Mutating a minibinder against an SRPBCC family protein

The target is an SRPBCC family protein from Acidobacteriota.

Target sequence: MTSIKTATASLPISAEALYTFLADLSKHRAFLEPAAMSFQGTADAHSYVIEVMGMKMPQELVAKTRTPGQLVSLVPGAKKMFDHELRFEIAAAGAGSTLRLVDEADIPMMMQMMGAEKLLQGQLDTALARIQELAANGGLA

Starting binder: SKEVKRAVNFLKYLANIYLTTDSPEEKRKVRRFFDFIKRMMSEDMLDEILKILSEEEDSEDREVVELLMKIFKSN

The two are predicted to dock like this:
């Protein structure tokens, strides 16, 4: 099991507003693009396609835990590359909030030898940066 | 072992892409990736993978298992 974590970011929106955005998985398109293709989502699940080594790899994530103002966690659907749990860890910080992404991933050694951990780290860091951007410009509605 | 089970699950994921894609180009890319994986693995790990695949009796995975056995058992 590998734990992949972003830095903790400060956001100029309340923890409640951030949670409301993240708890609706249909809204995740806003920070998964442009890497994600063919995004489809509901409040409880989303799917999309990423390109890895020239292959179009379908991803499906389903909400597992949703604790208002604190946590949204996602797990893979039935057709998964590996077991993992992606956590959006939220905390109140005055009138604003903080956010950290953590992915607890059971990565196969053959994927690790090809740099999967570095790729996942980059994906999480990019998602966090995009969420920060959206929070700053009012795009999390 | 856990490592072998992770490998089997990942290989099944790739096999499903191979079996469901409409793109001949994507089929070739997945096939090359299987060949690369096969070359990276130790003989002991390949033997363990083949053992797990041969012992799998689920009819739901039959086509996936047959493809993987064909790719990893031959040549």
């Amino acid at each position: 099991m590998t734990s992949i974590k972003t830095a903790t970011a400060s956001l100029p929106i309340s923890a409640e507003a951030l949670y409301t955005f993240l708890a609706d998985l249909s809204k995740h398109r806003a920070f998964l693009e442009p890497a994600a293709m063919s995004f489809q989502g509901t409040a409880d699940a989303h799917s999309y396609v990423i390109e890895v080594m020239g292959m179009k790899m379908p991803q499906e994530l389903v909400a597992k835990t949703r604790t208002p103002g604190q946590l949204v966690s996602l797990v893979p659907g039935a057709k998964k590359m590996f077991d993992h749990e992606l956590r959006f860890e939220i905390a109140a910080a005055g009138a604003g909030s903080t956010l950290r992404l953590v992915d607890e991933a059971d990565i196969p050694m053959m994927m690790q030898m090809m740099g999967a951990e570095k790729l996942l780290q980059g994906q999480l860091d990019t998602a966090l940066a995009r969420i920060q951007e959206l929070a700053a410009n009012g795009g999390l509605a | 072992s856990k490592e072998v089970k992770r490998a089997v699950n990942f290989l099944k994921y790739l096999a499903n892409i191979y079996l469901t894609t409409d793109s001949p180009e994507e089929k070739r890319k997945v096939r090359r990736f299987f060949d690369f994986i096969k070359r990276m693995m130790s003989e002991d790990m390949l033997d363990e993978i083949l053992k797990i695949l041969s012992e799998e009796e689920d009819s739901e995975d039959r086509e996936v298992v047959e493809l993987l056995m064909k790719i990893f058992k031959s040549n």

Every structure and every verdict on binding here comes from computation rather than experiment.

1. What is the expected effect of Lys29Arg, at a binder lysine in helix 2 that touches the target's Gly54 and hydrogen-bonds to its backbone? It is expected to have essentially no effect on binding, so the starting design stays. Arginine makes the same contacts, which suggests that either long, basic side chain can serve.

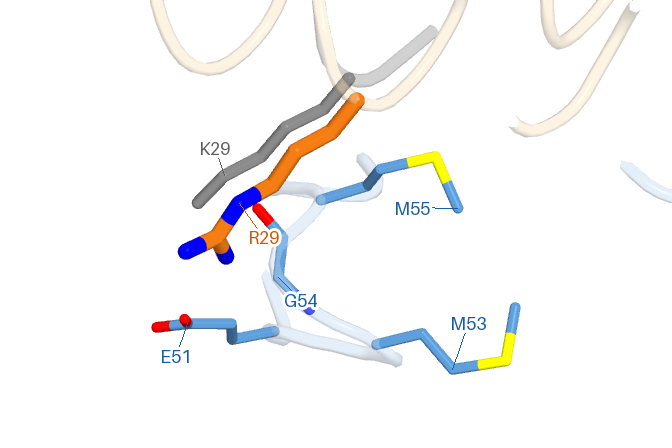
Lys29Arg near Gly54 and Met55, with the old side chain gray, the new one orange and target residues blue. Throughout, dashed lines are the polar contacts of just the one model drawn; the discussion ignores those that don't recur across predictions.

2. Is Phe33Gln a gain or a loss, given that this helix 2 ring lies against the target's Met53, Met55 and Met114? It is a predicted loss, and Phe33 stays. The variant cannot be placed reliably on the target. A smaller, polar glutamine is probably a poor partner for three greasy methionines.

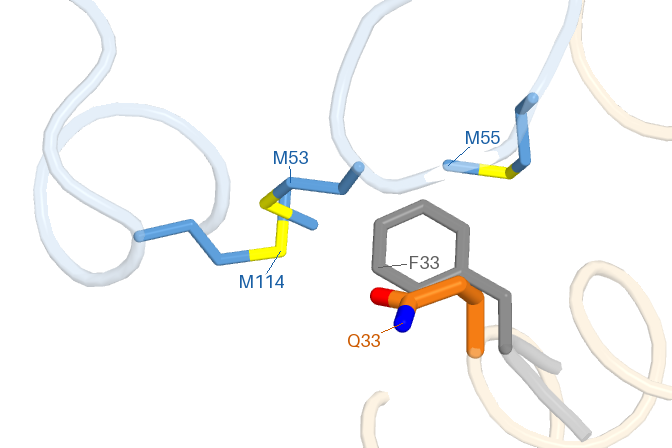
Phe33Gln with the target's Met53, Met55 and Met114.

3. Is Phe10Tyr + Glu26Lys likely to gain or lose affinity? Phe10, in helix 1, rests on the target's Met110 and Met111, while Glu26, in helix 2, hydrogen-bonds to the backbone of target Lys56. The pair is predicted to lose a great deal and is dropped. No dependable binding arrangement emerges, and this step alone cannot separate the two mutations.

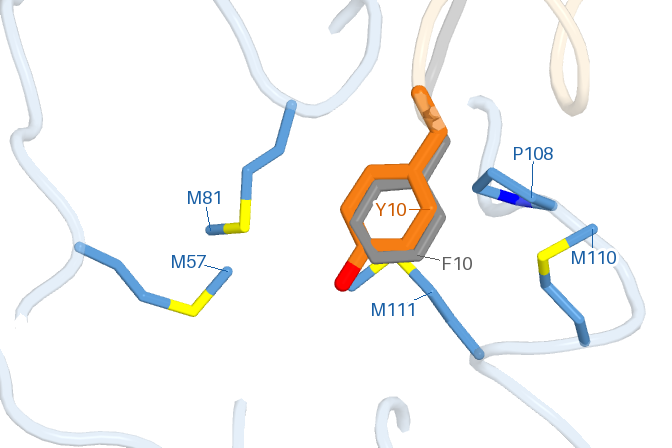
Phe10Tyr, with the variant laid onto the earlier design's pose, near target Met81, Met110 and Met111.

4. Does Phe10Tyr alone, changing only the ring against target Met110 and Met111, push affinity up or down? Predicted affinity goes far down, so Phe10 stays. The binder's placement is again uncertain, and this mutation is enough to account for the previous loss. The added hydroxyl may be hard to accommodate in such nonpolar surroundings.

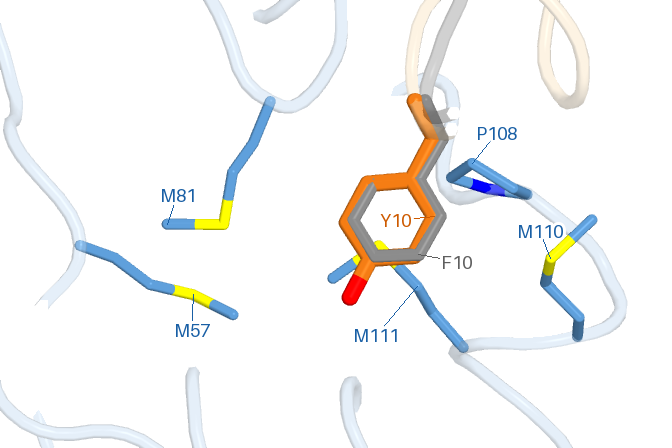
Phe10Tyr among the target's Met57, Met81, Pro108, Met110 and Met111.

5. How is Ile37Leu + Glu60Asp expected to affect binding? Ile37, in helix 2, touches the target's Met110, and Glu60 sits in a binder loop with no lasting target contact. The pair is expected to enhance binding and becomes the best design so far. Leu37 reaches target Met114 as well as Met110, while Asp60 stays out of contact. Leucine's different branching may fit better, though neither mutation is tested alone and the Met114 contact does not persist in later models.

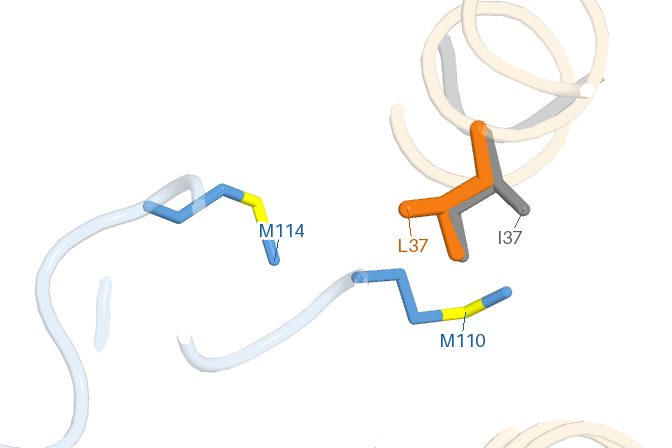
Ile37Leu with the target's Met110 and Met114.

6. Is Tyr13His + Ile17Val + Val30Leu + Met45Leu a gain or a loss? In helix 1, Tyr13 lies against target Met57, Lys80 and Met81 and hydrogen-bonds to Gln59 and the Pro58 backbone, while Ile17 touches target Met57 and Pro58. Val30, in helix 2, meets target Met55, and Met45, in helix 3, grazes target Met110. The prediction is a large loss, and none is kept. There is no trustworthy structure to inspect; shrinking two well-connected helix 1 residues is a plausible but unproven cause.

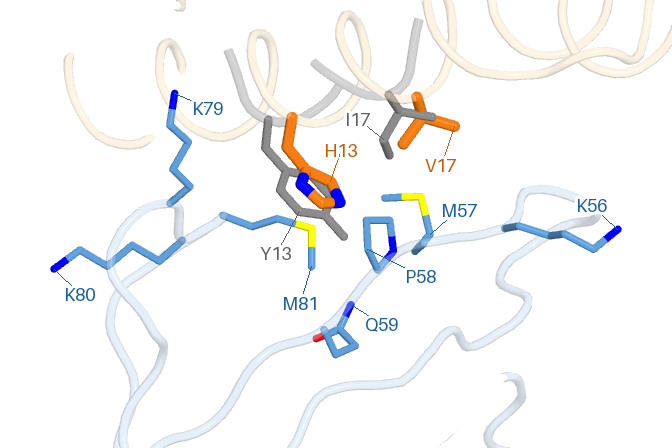
Tyr13His and Ile17Val near the target's Met57, Pro58, Gln59 and Met81.

7. Is Glu26Gln likely to gain or lose affinity, where the glutamate hydrogen-bonds to the backbone of target Lys56? It is predicted to gain, and it joins the best design so far. Glutamine keeps a hydrogen bond to that backbone and also settles against Lys56. A neutral amide can both donate and accept hydrogen bonds, and probably costs less to remove from water than a carboxylate.

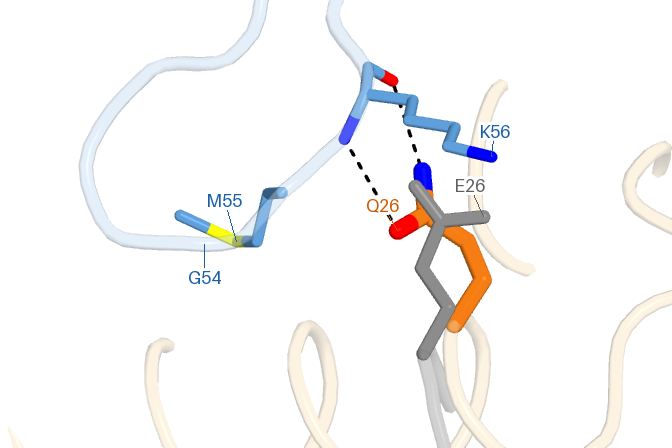
Glu26Gln beside the target's Gly54, Met55 and Lys56.

8. Which way does Phe33Val + Leu37Met push affinity? Phe33 spans the target's Met53, Met55 and Met114, and Leu37 touches target Met110. Computed affinity falls steeply, and the pair is discarded. Met37 still reaches Met110, but Val33 retains only Met55, and neighbouring contacts shift. Together with step 2, this suggests that position 33 needs a large nonpolar side chain, although Leu37Met may contribute.

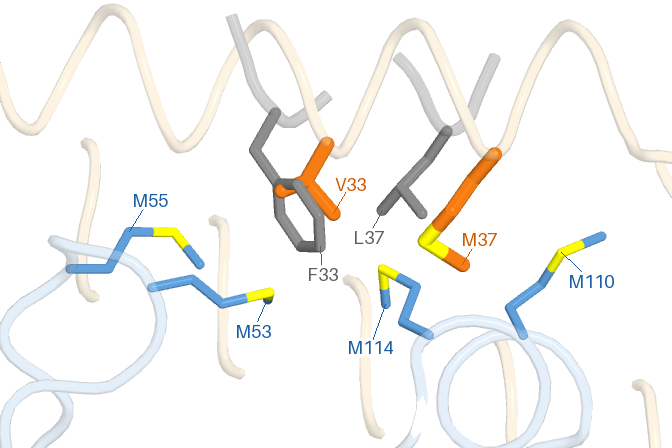
Phe33Val + Leu37Met with the target's Met53, Met55, Met110 and Met114.

9. What should Arg6Glu + Ala7Leu + Phe10Ile + Tyr13Asn, all in helix 1, do to binding? Arg6 lies against target Asp106 and Pro108, forming a salt bridge with the former, and Ala7 grazes target Pro108 and Met110. Phe10 and Tyr13 between them cover target Met57, Met81, Met110 and Met111. The set is expected to diminish binding greatly and is dropped. The binder sits differently, with Glu6, Leu7 and Ile10 on the target's Met53, Met55 and Met114 patch, and Asn13 just brushing target Met113. Reversing a charge while removing two rings probably undermines the original fit.

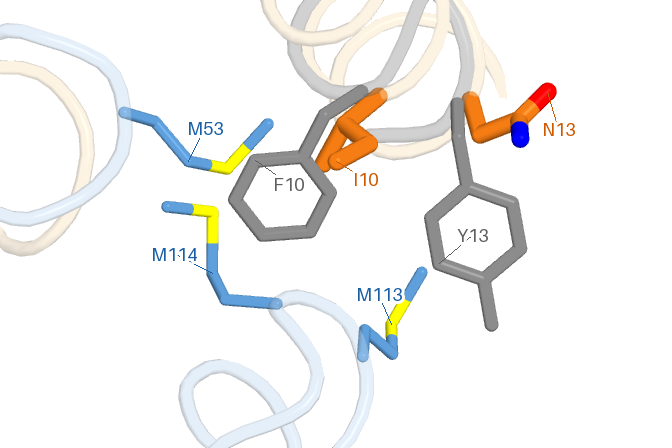
Tyr13Asn and Phe10Ile, with the old binder laid onto the new pose, near target Met53, Met113 and Met114.

10. Is Ala7Leu + Phe36Lys a gain or a loss? Ala7 hardly reaches target Pro108 and Met110, while Phe36, in helix 2, leans on target Met114. The prediction is a wash, and the pair is not kept. Leu7 now meets both Pro108 and Met110, and Lys36 still touches Met114, but the binder's Phe10 loses Met110. The mutations may each matter little, or may cancel.

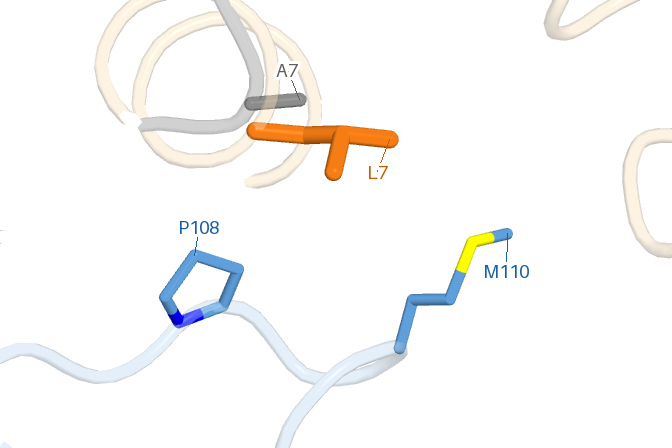
Ala7Leu with the target's Pro108 and Met110.

11. Is Val30Tyr + Phe36Pro likely to gain or lose affinity, when the old residues touch target Met55 and Met114 respectively? Likely neither: predicted affinity holds, and the best design so far is unchanged. Tyr30 keeps Met55 and adds a hydrogen bond to the target's Lys56 backbone. Pro36 makes no lasting contact, and the binder's Tyr13 and Ile17 each lose one. The Phe36 ring seems dispensable, unless Tyr30 is compensating.

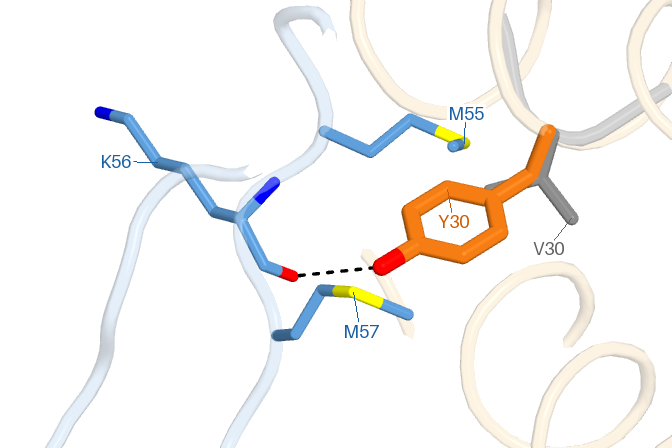
Val30Tyr beside the target's Met55, Lys56 and Met57.

12. Does Arg6Leu + Ala7Leu + Phe34Ile + Asp35Val move affinity up or down? Arg6 pairs with target Asp106 and touches Pro108, Ala7 grazes target Pro108 and Met110, and Phe34 and Asp35, in helix 2, have no regular target contact. Predicted affinity goes up, and all four enter the best design so far. Both leucines lie against Pro108, with Leu6 also on Asp106 and Leu7 on Met110, which the binder's Phe10 gives up. Binder Lys2 takes over the salt bridge, while Ile34 and Val35 stay out of contact. Better nonpolar coverage of Pro108 may explain the gain, but no single mutation can be credited.

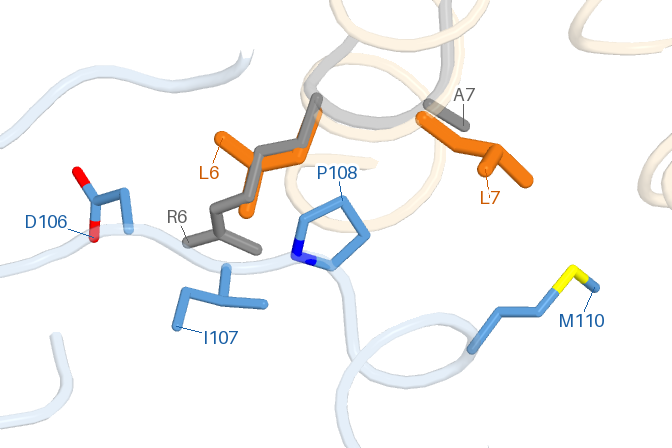
Arg6Leu and Ala7Leu with the target's Asp106, Ile107, Pro108 and Met110.

13. What is the expected effect of Leu7Val + Phe10Tyr + Ile17Leu + Phe36Leu? Leu7 touches target Pro108 and Met110, Phe10 now meets target Met81 and Met111, Ile17 covers target Met57 and Pro58, and Phe36 rests on target Met114. The set is expected to diminish binding and is not kept. Val7 loses Met110, Leu17 loses Met57 and Leu36 scarcely reaches Met114. Tyr10 keeps both partners, so tyrosine can be housed here, though perhaps at a cost. Thinner packing at several sites probably contributes.

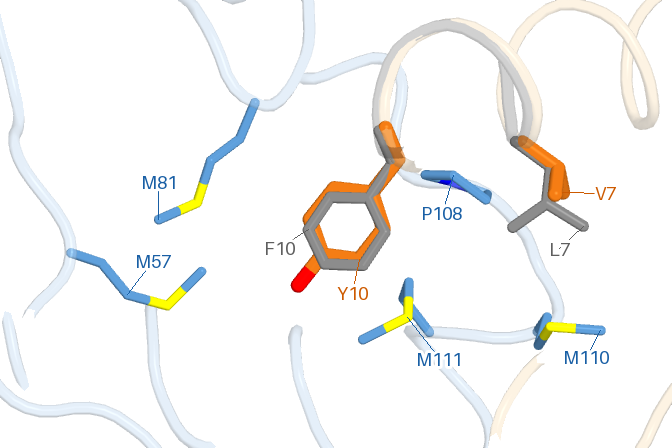
Phe10Tyr and Leu7Val near the target's Met81, Pro108, Met110 and Met111.

14. Is Ile17Trp a gain or a loss, where isoleucine sits against target Met57 and Pro58? It is a computed loss, so Ile17 stays. Tryptophan keeps Pro108, touches target Lys56 and hydrogen-bonds to its backbone, but leaves Met57. The binder's Tyr13 also loses its bond to target Gln59, and Leu37 parts from target Met110. The bulky ring seems to disturb more than it adds.

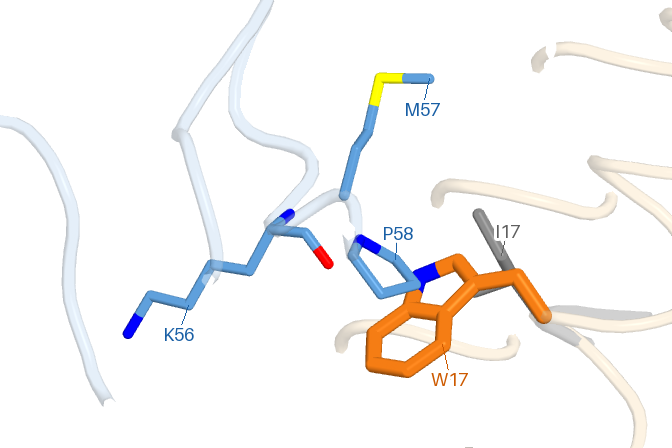
Ile17Trp with the target's Lys56, Met57 and Pro58.

15. Is Lys5Arg + Met40Lys + Met69Leu + Ser74Ala likely to gain or lose affinity? Of these binder residues, only Met40, in helix 2, consistently touches the target, at Met110. Affinity is predicted to hold, and the set is left behind. Lys40 also meets Met110, presumably through the hydrocarbon stem of its side chain, and the other three remain out of contact.

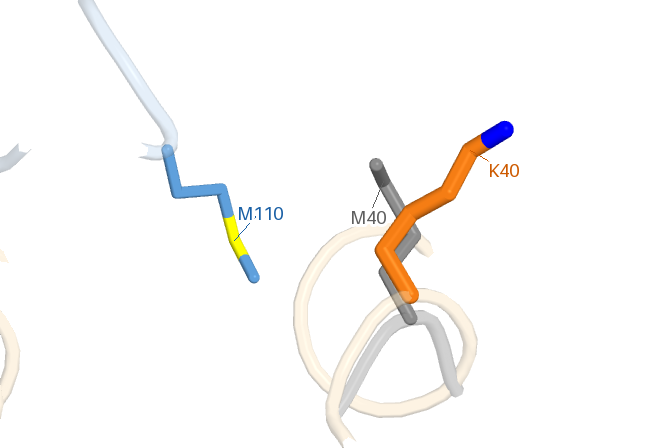
Met40Lys beside the target's Met110.

16. Does Lys2Tyr + Leu6Tyr + Phe36Glu + Met45Phe push affinity up or down? Lys2, in helix 1, forms the salt bridge to target Asp106, Leu6 covers target Asp106 and Pro108, Phe36 meets target Met114, and Met45 skims target Met110. Modelled affinity goes far down, and none is kept. Tyr6 retains its partners and hydrogen-bonds to Asp106, but the other three make no lasting contact. Losing the salt bridge is a plausible cause, though this step does not isolate it.

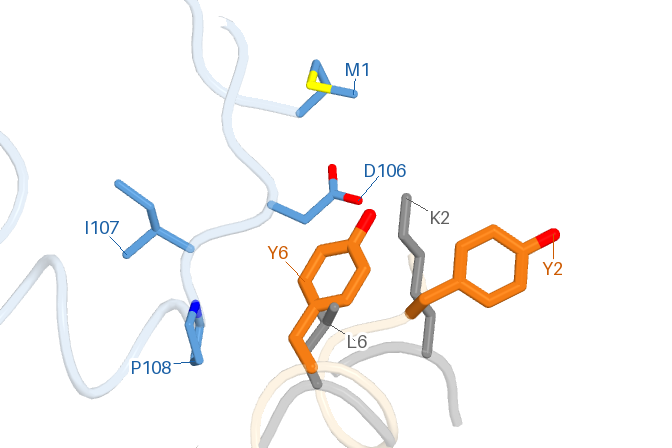
Leu6Tyr and Lys2Tyr near the target's Asp106, Ile107 and Pro108.

17. How is Val4Ala + Phe36Met + Asp44Lys + Glu57Thr expected to affect binding? Among these binder residues, only Phe36 has a regular target partner, Met114. No real effect is expected, and the best design so far stands. Met36 keeps that contact, while binder Met40 gains Met114 and Leu37 loses target Met110. The other three stay clear of the target, and position 36 again appears tolerant.

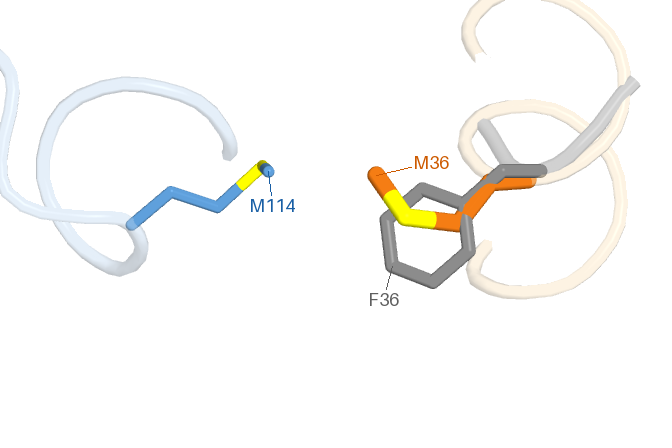
Phe36Met beside the target's Met114.

The best design overall comes from step 12 and is predicted to bind far better than the start. It carries Arg6Leu + Ala7Leu + Glu26Gln + Phe34Ile + Asp35Val + Ile37Leu + Glu60Asp, and its interface is modelled with confidence.

Final binder: SKEVKLLVNFLKYLANIYLTTDSPEQKRKVRRFIVFLKRMMSEDMLDEILKILSEEEDSDDREVVELLMKIFKSN

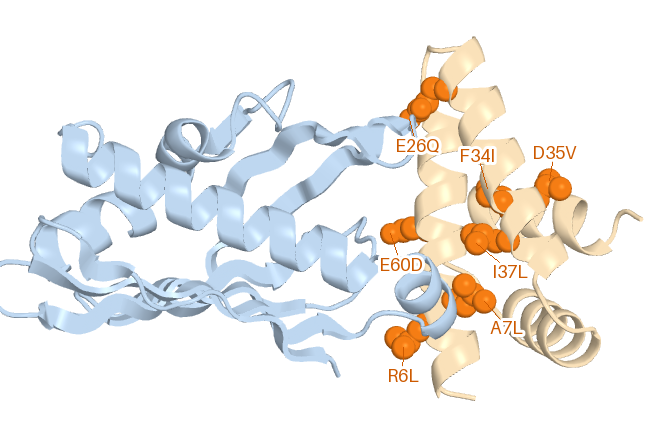
The final complex, with the target pale blue, the binder pale orange and side chains that differ from the start as orange spheres.

What does this target want from a binder? The predictions favor nonpolar side chains on two helices, laid across a surface rich in methionine. Three binder rings appear to carry the interface: Phe10 on target Met81 and Met111, Tyr13 on target Met57, Lys80 and Met81, and Phe33 on target Met53, Met55 and Met114. Around them, the favored design has leucines at 6 and 7 over target Pro108, isoleucine at 17 against target Met57 and Pro58, and leucine at 37 on target Met110. Its polar contacts include a salt bridge from Lys2 to target Asp106 and hydrogen bonds to the target backbone from Glu3, Tyr13, Gln26 and Lys29, with glutamine preferred over glutamate at 26.

Binder positions 29, 30, 36 and 40 appear to allow some variation. The predictions argue against a hydroxyl on the ring at 10, tryptophan at 17 and a small or polar residue at 33. With less certainty, because those mutations come in groups, they also disfavor shrinking Tyr13 or leaving target Asp106 without a positive partner.